# Tuning a nanobody against a Variovorax protein

The target is an MJ0042 family finger-like domain-containing protein from Variovorax, possibly just one domain of it: MALEKMLEVLRERLDVEKARDSQKAVWQAFWNEAQKESGKPIPCPFCFVHTNQVNRIIPLPNEGKVARGRCEVCRNEYRWPDADA

The starting binder is a 118-residue nanobody: QVQLQESGGGLVQAGGSLRLSCAASGSISDIPNTGWYRQAPGKEREFVAAIFRTGGTIYADSVKGRFTISRDNAKNTVYLQMNSLKPEDTAVYYCAVDGPRPPSAEYWGQGTQVTVSS

This is the structural model for those sequences.
Amino acid sequence: MALEKMLEVLRERLDVEKARDSQKAVWQAFWNEAQKESGKPIPCPFCFVHTNQVNRIIPLPNEGKVARGRCEVCRNEYRWPDADA
Amino acid sequence: QVQLQESGGGLVQAGGSLRLSCAASGSISDIPNTGWYRQAPGKEREFVAAIFRTGGTIYADSVKGRFTISRDNAKNTVYLQMNSLKPEDTAVYYCAVDGPRPPSAEYWGQGTQVTVSS
């Protein structure tokens, strides 16, 4: 549930940033790997689209029932519902 | 401007191997991100593998463990080593480079046919 919401928010950001289909496919491969292996980065969509770099989203403490993450480089924040918080 | 030339495709029996090459032209000071994609008849083009300027790699699940992407910086060339080939790997394989910064043009090669017979 929470991971599904996170994925939705990050994919929407790729669309907002006008990612090409090839960029979305590569980004999705990183997401898929991160679900299988701990320590694999989930790339910041903004950096991925605009700099071609894989910059890790770092989790932040929740604000109530809202999960948060921040790109370690550009510092954009991403927020998604987390009912388990 | 970036020009890409794929080579190394061909006909191979299942279980065999092929090595594809993607040579980039020009005076590019940095090798951009390079990806391999494929399109089988009647299917959408799909992602295969990519290698980043930093050396990081990523693979589609369907090829992980069988395909290896690598780069020779001196030759400005990216390779796709394809082992344990299966008939479902049959496709036209394209390399593409993504520029260091949008909206830089995404450049595609003309493609190379890979045919894996059973």

The site includes a helical face on the target, with Val26, Ala29, Phe30 and Glu33, which meets the nanobody's CDR2 and framework. CDR3 reaches the target's Arg20, His50 and Asn52. Numbering is sequential along each chain, with no antibody scheme, and all mutations are in the binder. Every structure and outcome here is computed, with no laboratory measurement behind it.

## 1. I58V

Ile58 in CDR2 rests against target Ala29, Phe30 and Glu33. What happens when valine shortens it by one carbon?

Prediction: The mutant is expected to be a much stronger binder and becomes the working design. Valine keeps all three contacts, while the binder's Tyr59 backbone gains a hydrogen bond to target Glu33 and its Asp61 no longer sits near that like charge. The smaller side chain may let the surfaces settle together better.

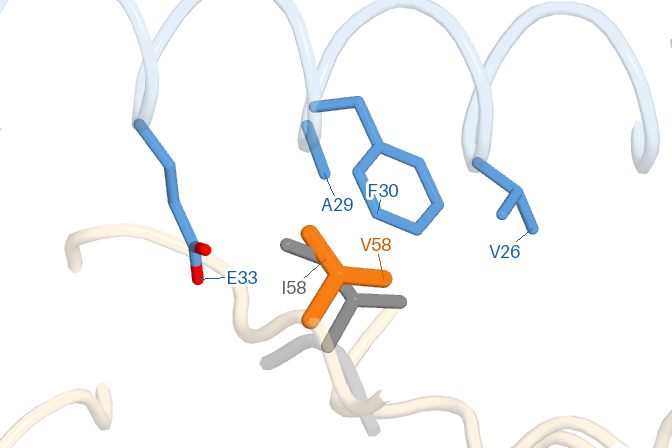
I58V beside target Val26, Ala29, Phe30 and Glu33, with the old side chain gray, the new one orange and target residues blue. The close-ups each come from a single predicted structure, whose polar contacts are dashed; the text counts only contacts that most of the models share.

## 2. P32G and N33L

In CDR1, Pro32 lies against target Asn52, which Asn33 only grazes. How do glycine and leucine fare here?

Prediction: The effect is strongly negative, and no reliable pose emerges. A looser backbone or the loss of a polar group could be responsible.

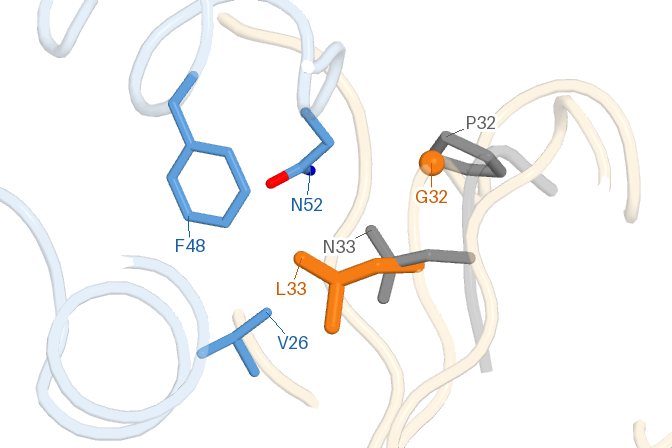
P32G and N33L near target Val26, Phe48 and Asn52.

## 3. F52K and V58F

Phe52 in CDR2 nestles among target Val26, Phe30, Phe48 and Val54, while Val58 meets Ala29, Phe30 and Glu33. What if they become lysine and phenylalanine?

Prediction: A much weaker binder is expected, with no dependable placement on the target. Lysine would bring charge into a greasy patch, and phenylalanine may crowd the helix.

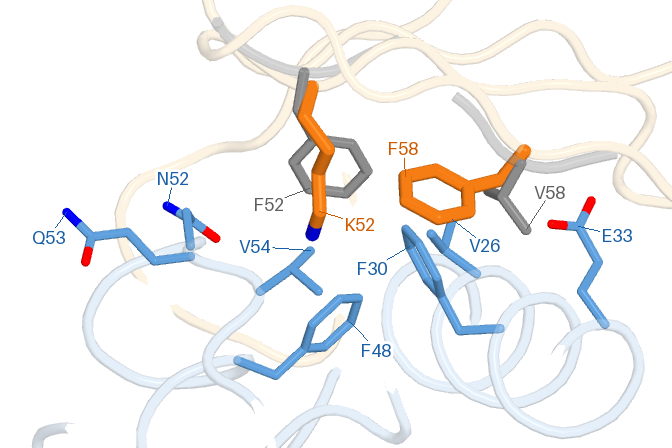
F52K and V58F laid onto the working design's pose, near target Val26, Phe30, Glu33 and Phe48.

## 4. T57S

Thr57 in CDR2 only brushes target Phe30, Glu33 and Lys40. Does removing its methyl group matter?

Prediction: The effect is negative. Serine still skims Glu33 and Lys40, and binder Ala50 gains contact with target Val26, so the contacts offer little explanation.

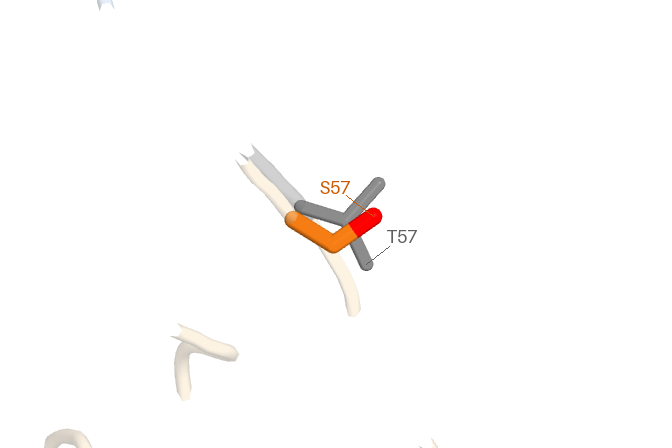
T57S, with no target residue close enough to be drawn.

## 5. P32A and G56R

Pro32 touches target Asn52, while Gly56 in CDR2 has no consistent partner. What do alanine and arginine bring?

Prediction: This mutant is expected to be a stronger binder, and it is the new working design. Ala32 keeps its contact, Arg56 lies against target Phe30, and binder Ser104 gains a hydrogen bond to target Arg20. Several contacts with target Glu33 go, including the Tyr59 hydrogen bond. Arginine's long chain plausibly covers more hydrophobic surface, though the two mutations share the credit.

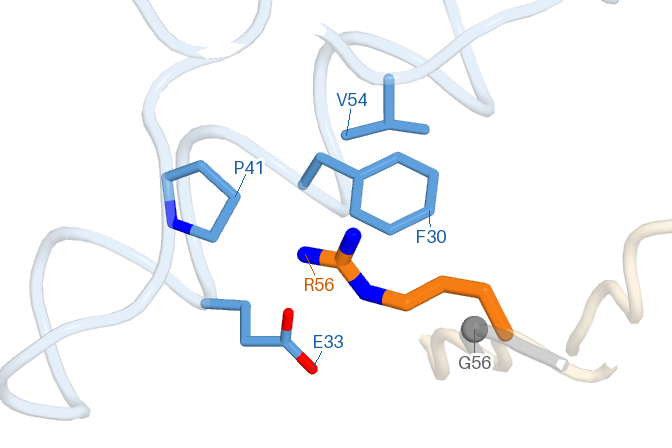
G56R near target Phe30, Glu33, Pro41 and Val54.

## 6. P100L and S104F

In CDR3, Pro100 skims target His50, Thr51 and Asn52, and Ser104 hydrogen-bonds to Arg20. How does the loop take leucine and phenylalanine?

Prediction: Binding is expected to weaken. Phe104 reaches target His50 and Thr51 but gives up the hydrogen bond, Leu100 just grazes Thr51, and binder Pro102 loses His50. The new packing apparently fails to repay those losses.

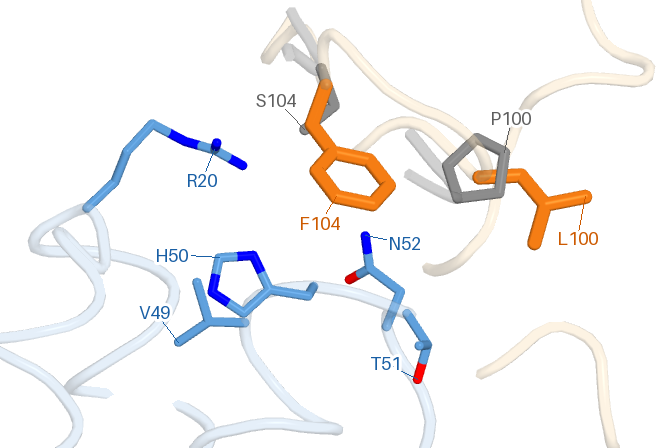
P100L and S104F near target Arg20, His50, Thr51 and Asn52.

## 7. D98S and S104P

Both CDR3 residues engage target Arg20, Asp98 by a salt bridge and Ser104 by a hydrogen bond. What follows from serine at 98 and proline at 104?

Prediction: The effect is positive, and both mutations enter the working design. The salt bridge goes, as does binder Ala32's contact, but Ser98 hydrogen-bonds to target Asn52. Pro104 binds Arg20 through its backbone and leans on His50. Together they may hold the loop in a better-fitting shape.

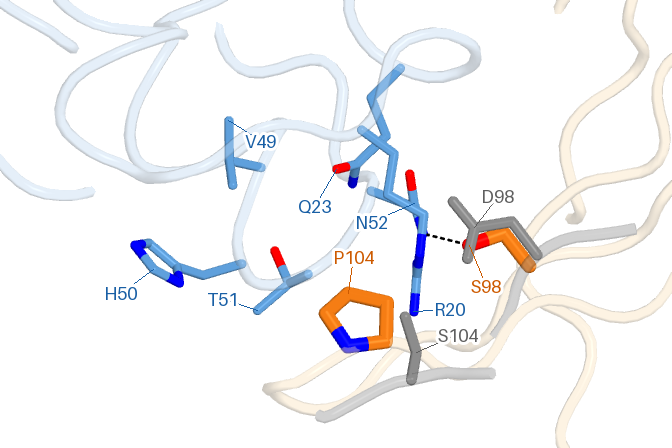
D98S and S104P near target Arg20, His50 and Asn52.

## 8. G99L and P102A

In CDR3, the Gly99 backbone hydrogen-bonds to target Asn52, and Pro102 rests on His50. What do leucine and alanine do in their places?

Prediction: The mutant is expected to be a far weaker binder. Leu99 hardly reaches Asn52, and Ala102 has no lasting contact. Binder Ser98 and Pro104 also lose Asn52 and His50, respectively. CDR1 picks up hydrogen bonds to Asn52, but these seem a poor substitute for CDR3's grip.

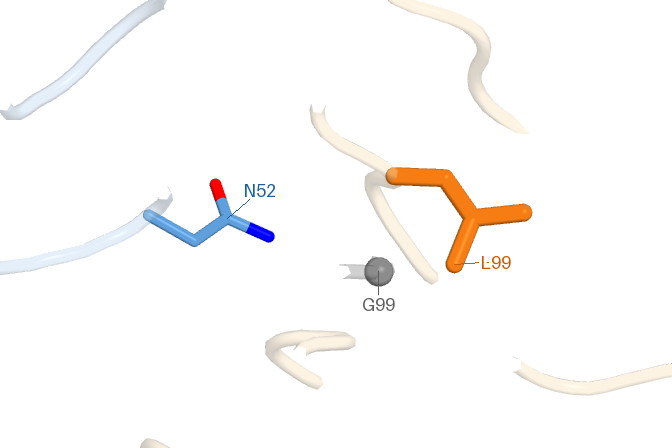
G99L beside target Asn52.

## 9. Y59F

Tyr59 in CDR2 makes only glancing contact with target Ala29. What does deleting its hydroxyl do?

Prediction: The effect is neutral, and the working design keeps tyrosine. Phenylalanine grazes Ala29 in the same way, suggesting that the hydroxyl contributes little.

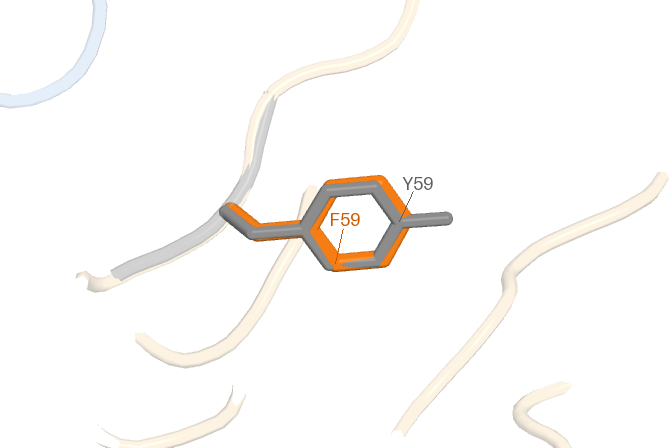
Y59F, with no target residue near enough to be drawn.

## 10. R56W and P102H

Arg56 now spans target Phe30, Pro41 and Val54, while Pro102 sits against His50. How do tryptophan and histidine compare?

Prediction: A weaker binder is expected. Trp56 adds target Lys40 to its partners and His102 forms hydrogen bonds with His50, but binder Ser98 loses its bond to target Asn52. That loss may matter, though the mostly richer contacts leave the result poorly explained.

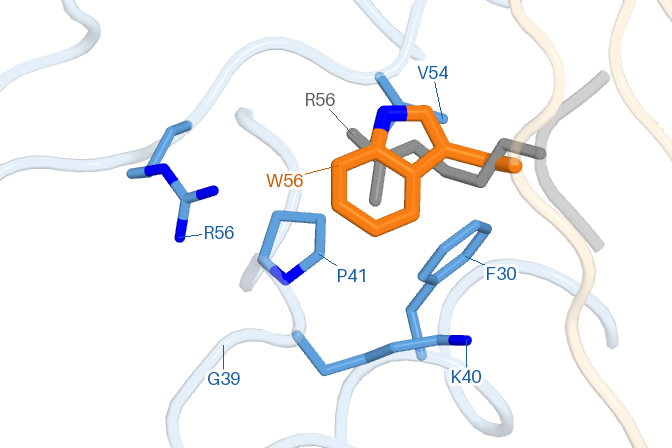
R56W near target Phe30, Lys40, Pro41 and Val54.

## 11. R56Y and S98T

Arg56 covers target Phe30, Pro41 and Val54, and Ser98 hydrogen-bonds to Asn52. What about tyrosine and threonine?

Prediction: The effect is negative, although both new residues keep those contacts. Binder Lys64 comes near the like-charged target Lys40, but it also does so in the first mutant, so the cause is unclear.

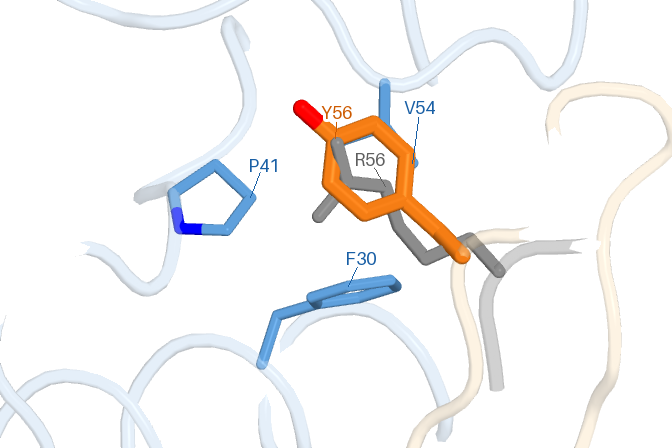
R56Y beside target Phe30, Pro41 and Val54.

## 12. F52Y and S98Y

Phe52 contacts target Val26, Phe30, Phe48 and Val54, while Ser98 bonds to Asn52. What if both become tyrosine?

Prediction: Expected binding falls sharply. Tyr52 loses Phe48, Tyr98 bonds to target Ser22 instead of Asn52, and binder Pro104 leaves target His50. A hydroxyl may suit the hydrophobic patch poorly, or the large ring at 98 may displace CDR3.

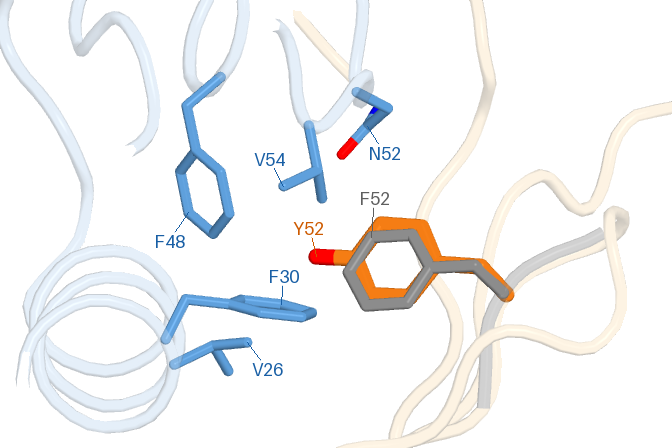
F52Y among target Val26, Phe30, Phe48, Asn52 and Val54.

## 13. P102K

Pro102 presses against target His50. What does a long, charged lysine do here?

Prediction: This single mutation has a large negative effect. Lysine scarcely meets His50, and binder Ser98 loses its bond to target Asn52. Proline probably supplies both a compact packing surface and a restraint on the loop.

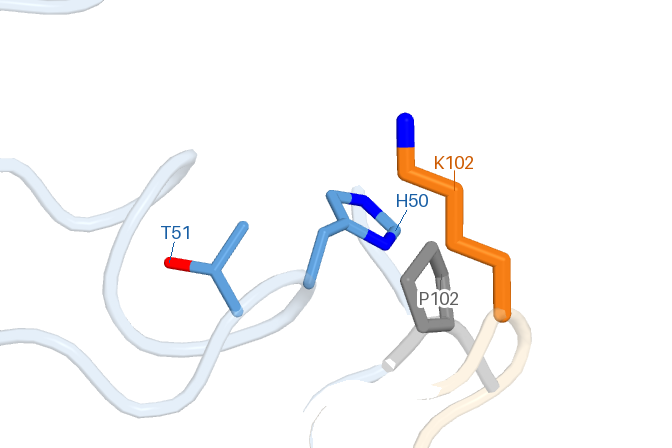
P102K near target His50 and Thr51.

## 14. V58L and P104F

Val58 touches target Ala29 and Phe30, while Pro104 bonds to Arg20 and rests on His50. How do the larger leucine and phenylalanine fare?

Prediction: The mutant is expected to be a much weaker binder and has no trustworthy pose. Crowding at 58 or lost rigidity at 104 could explain it.

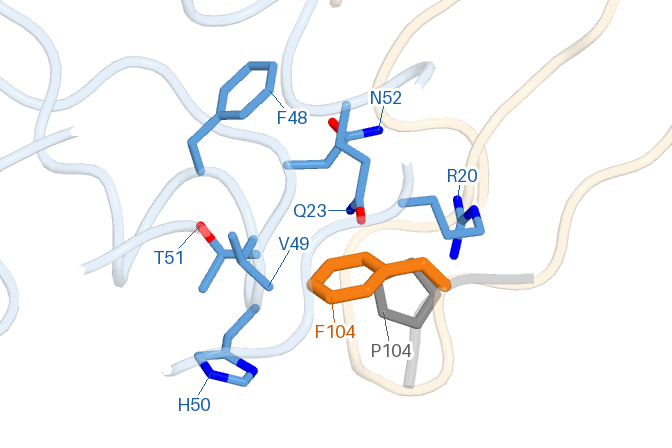
P104F near target Arg20, Phe48, His50 and Asn52.

## 15. P102F and E106Y

In CDR3, Pro102 meets target His50, while Glu106 lies along Arg20 and hydrogen-bonds to Ser22. What comes of two aromatic replacements?

Prediction: The effect is strongly negative, and the binder cannot be placed with confidence. Losing either the proline or the negative charge beside Arg20 may be the cause.

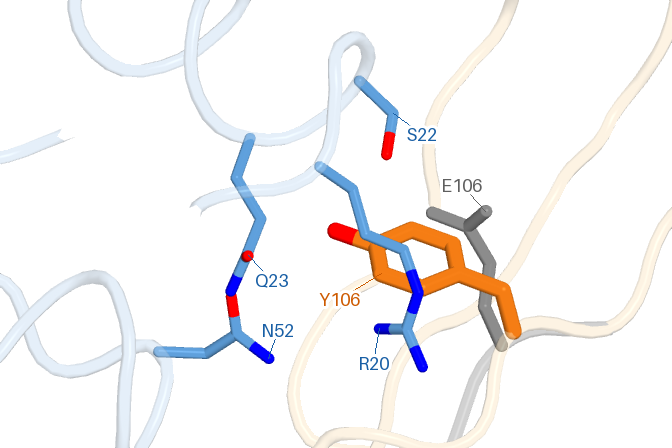
E106Y laid onto the working design's pose, near target Arg20, Ser22, Gln23 and Asn52.

## 16. G99L

Gly99 hydrogen-bonds to target Asn52 through its backbone. What does leucine do when Pro102 stays in place?

Prediction: A far weaker binder is expected from this mutation alone. Binder positions 98 and 99 lose their bonds to Asn52, and Pro102 and Pro104 both leave target His50. The loop likely needs glycine's small size or backbone freedom.

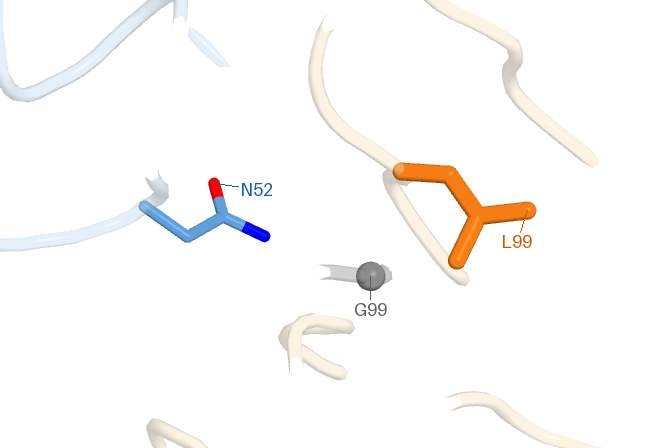
G99L next to target Asn52.

## 17. F52S

Phe52 sits among target Val26, Phe30, Phe48 and Val54. What happens with a small, polar serine?

Prediction: The effect is large and negative. Serine only brushes target Asn52 and Val54, and the binder also loses the Lys64 salt bridge to target Glu33 and the Ser98 hydrogen bond. The ring appears to anchor the wider interface.

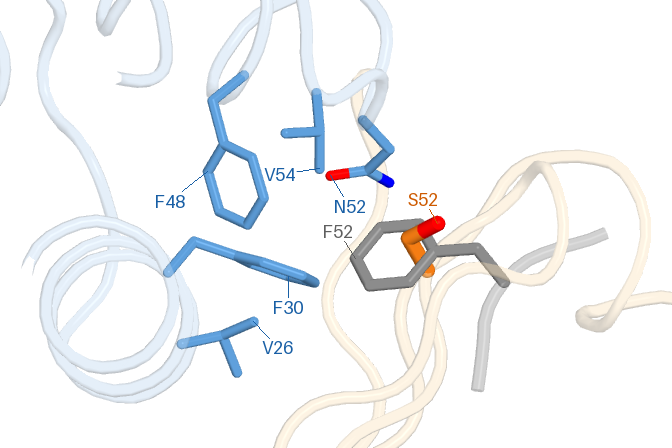
F52S among target Val26, Phe30, Phe48, Asn52 and Val54.

## What this target wants

The best design is mutant 7, which carries P32A, G56R, I58V, D98S and S104P. It has a confidently modelled interface and is expected to be a much stronger binder than the start.

Its sequence is: QVQLQESGGGLVQAGGSLRLSCAASGSISDIANTGWYRQAPGKEREFVAAIFRTGRTVYADSVKGRFTISRDNAKNTVYLQMNSLKPEDTAVYYCAVSGPRPPPAEYWGQGTQVTVSS

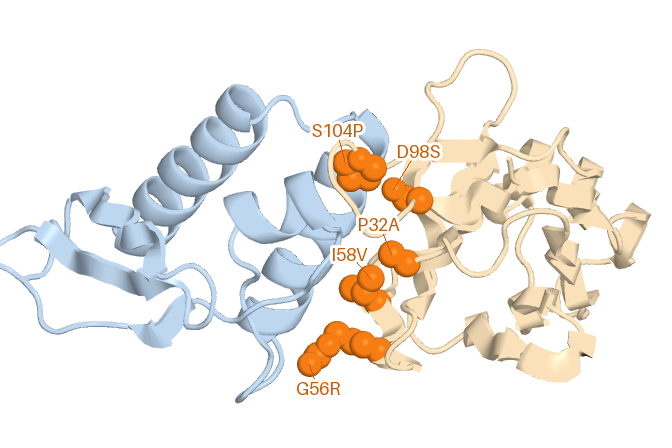
The final complex, with the target pale blue, the binder pale orange and the side chains that differ from the start as orange spheres.

On the target's hydrophobic patch around Val26 and Phe30, the predictions favor phenylalanine at binder position 52, a compact valine at 58 and arginine at 56, supported by Thr57. Framework Phe47 adds packing, while Asp61 pairs with target Lys36, and Lys64 with target Glu33 and Glu37, though these framework positions go untested.

In CDR3, they favor serine at 98 and glycine at 99 for hydrogen bonds to target Asn52, prolines at 102 and 104 against His50, and Glu106 beside Arg20 and Ser22. They weigh against polar replacements at 52, bulk at 99 and the loss of Pro102. Larger residues at 58 and aromatics at 56, 98, 104 or 106 also look best avoided, although that evidence comes only from paired mutations.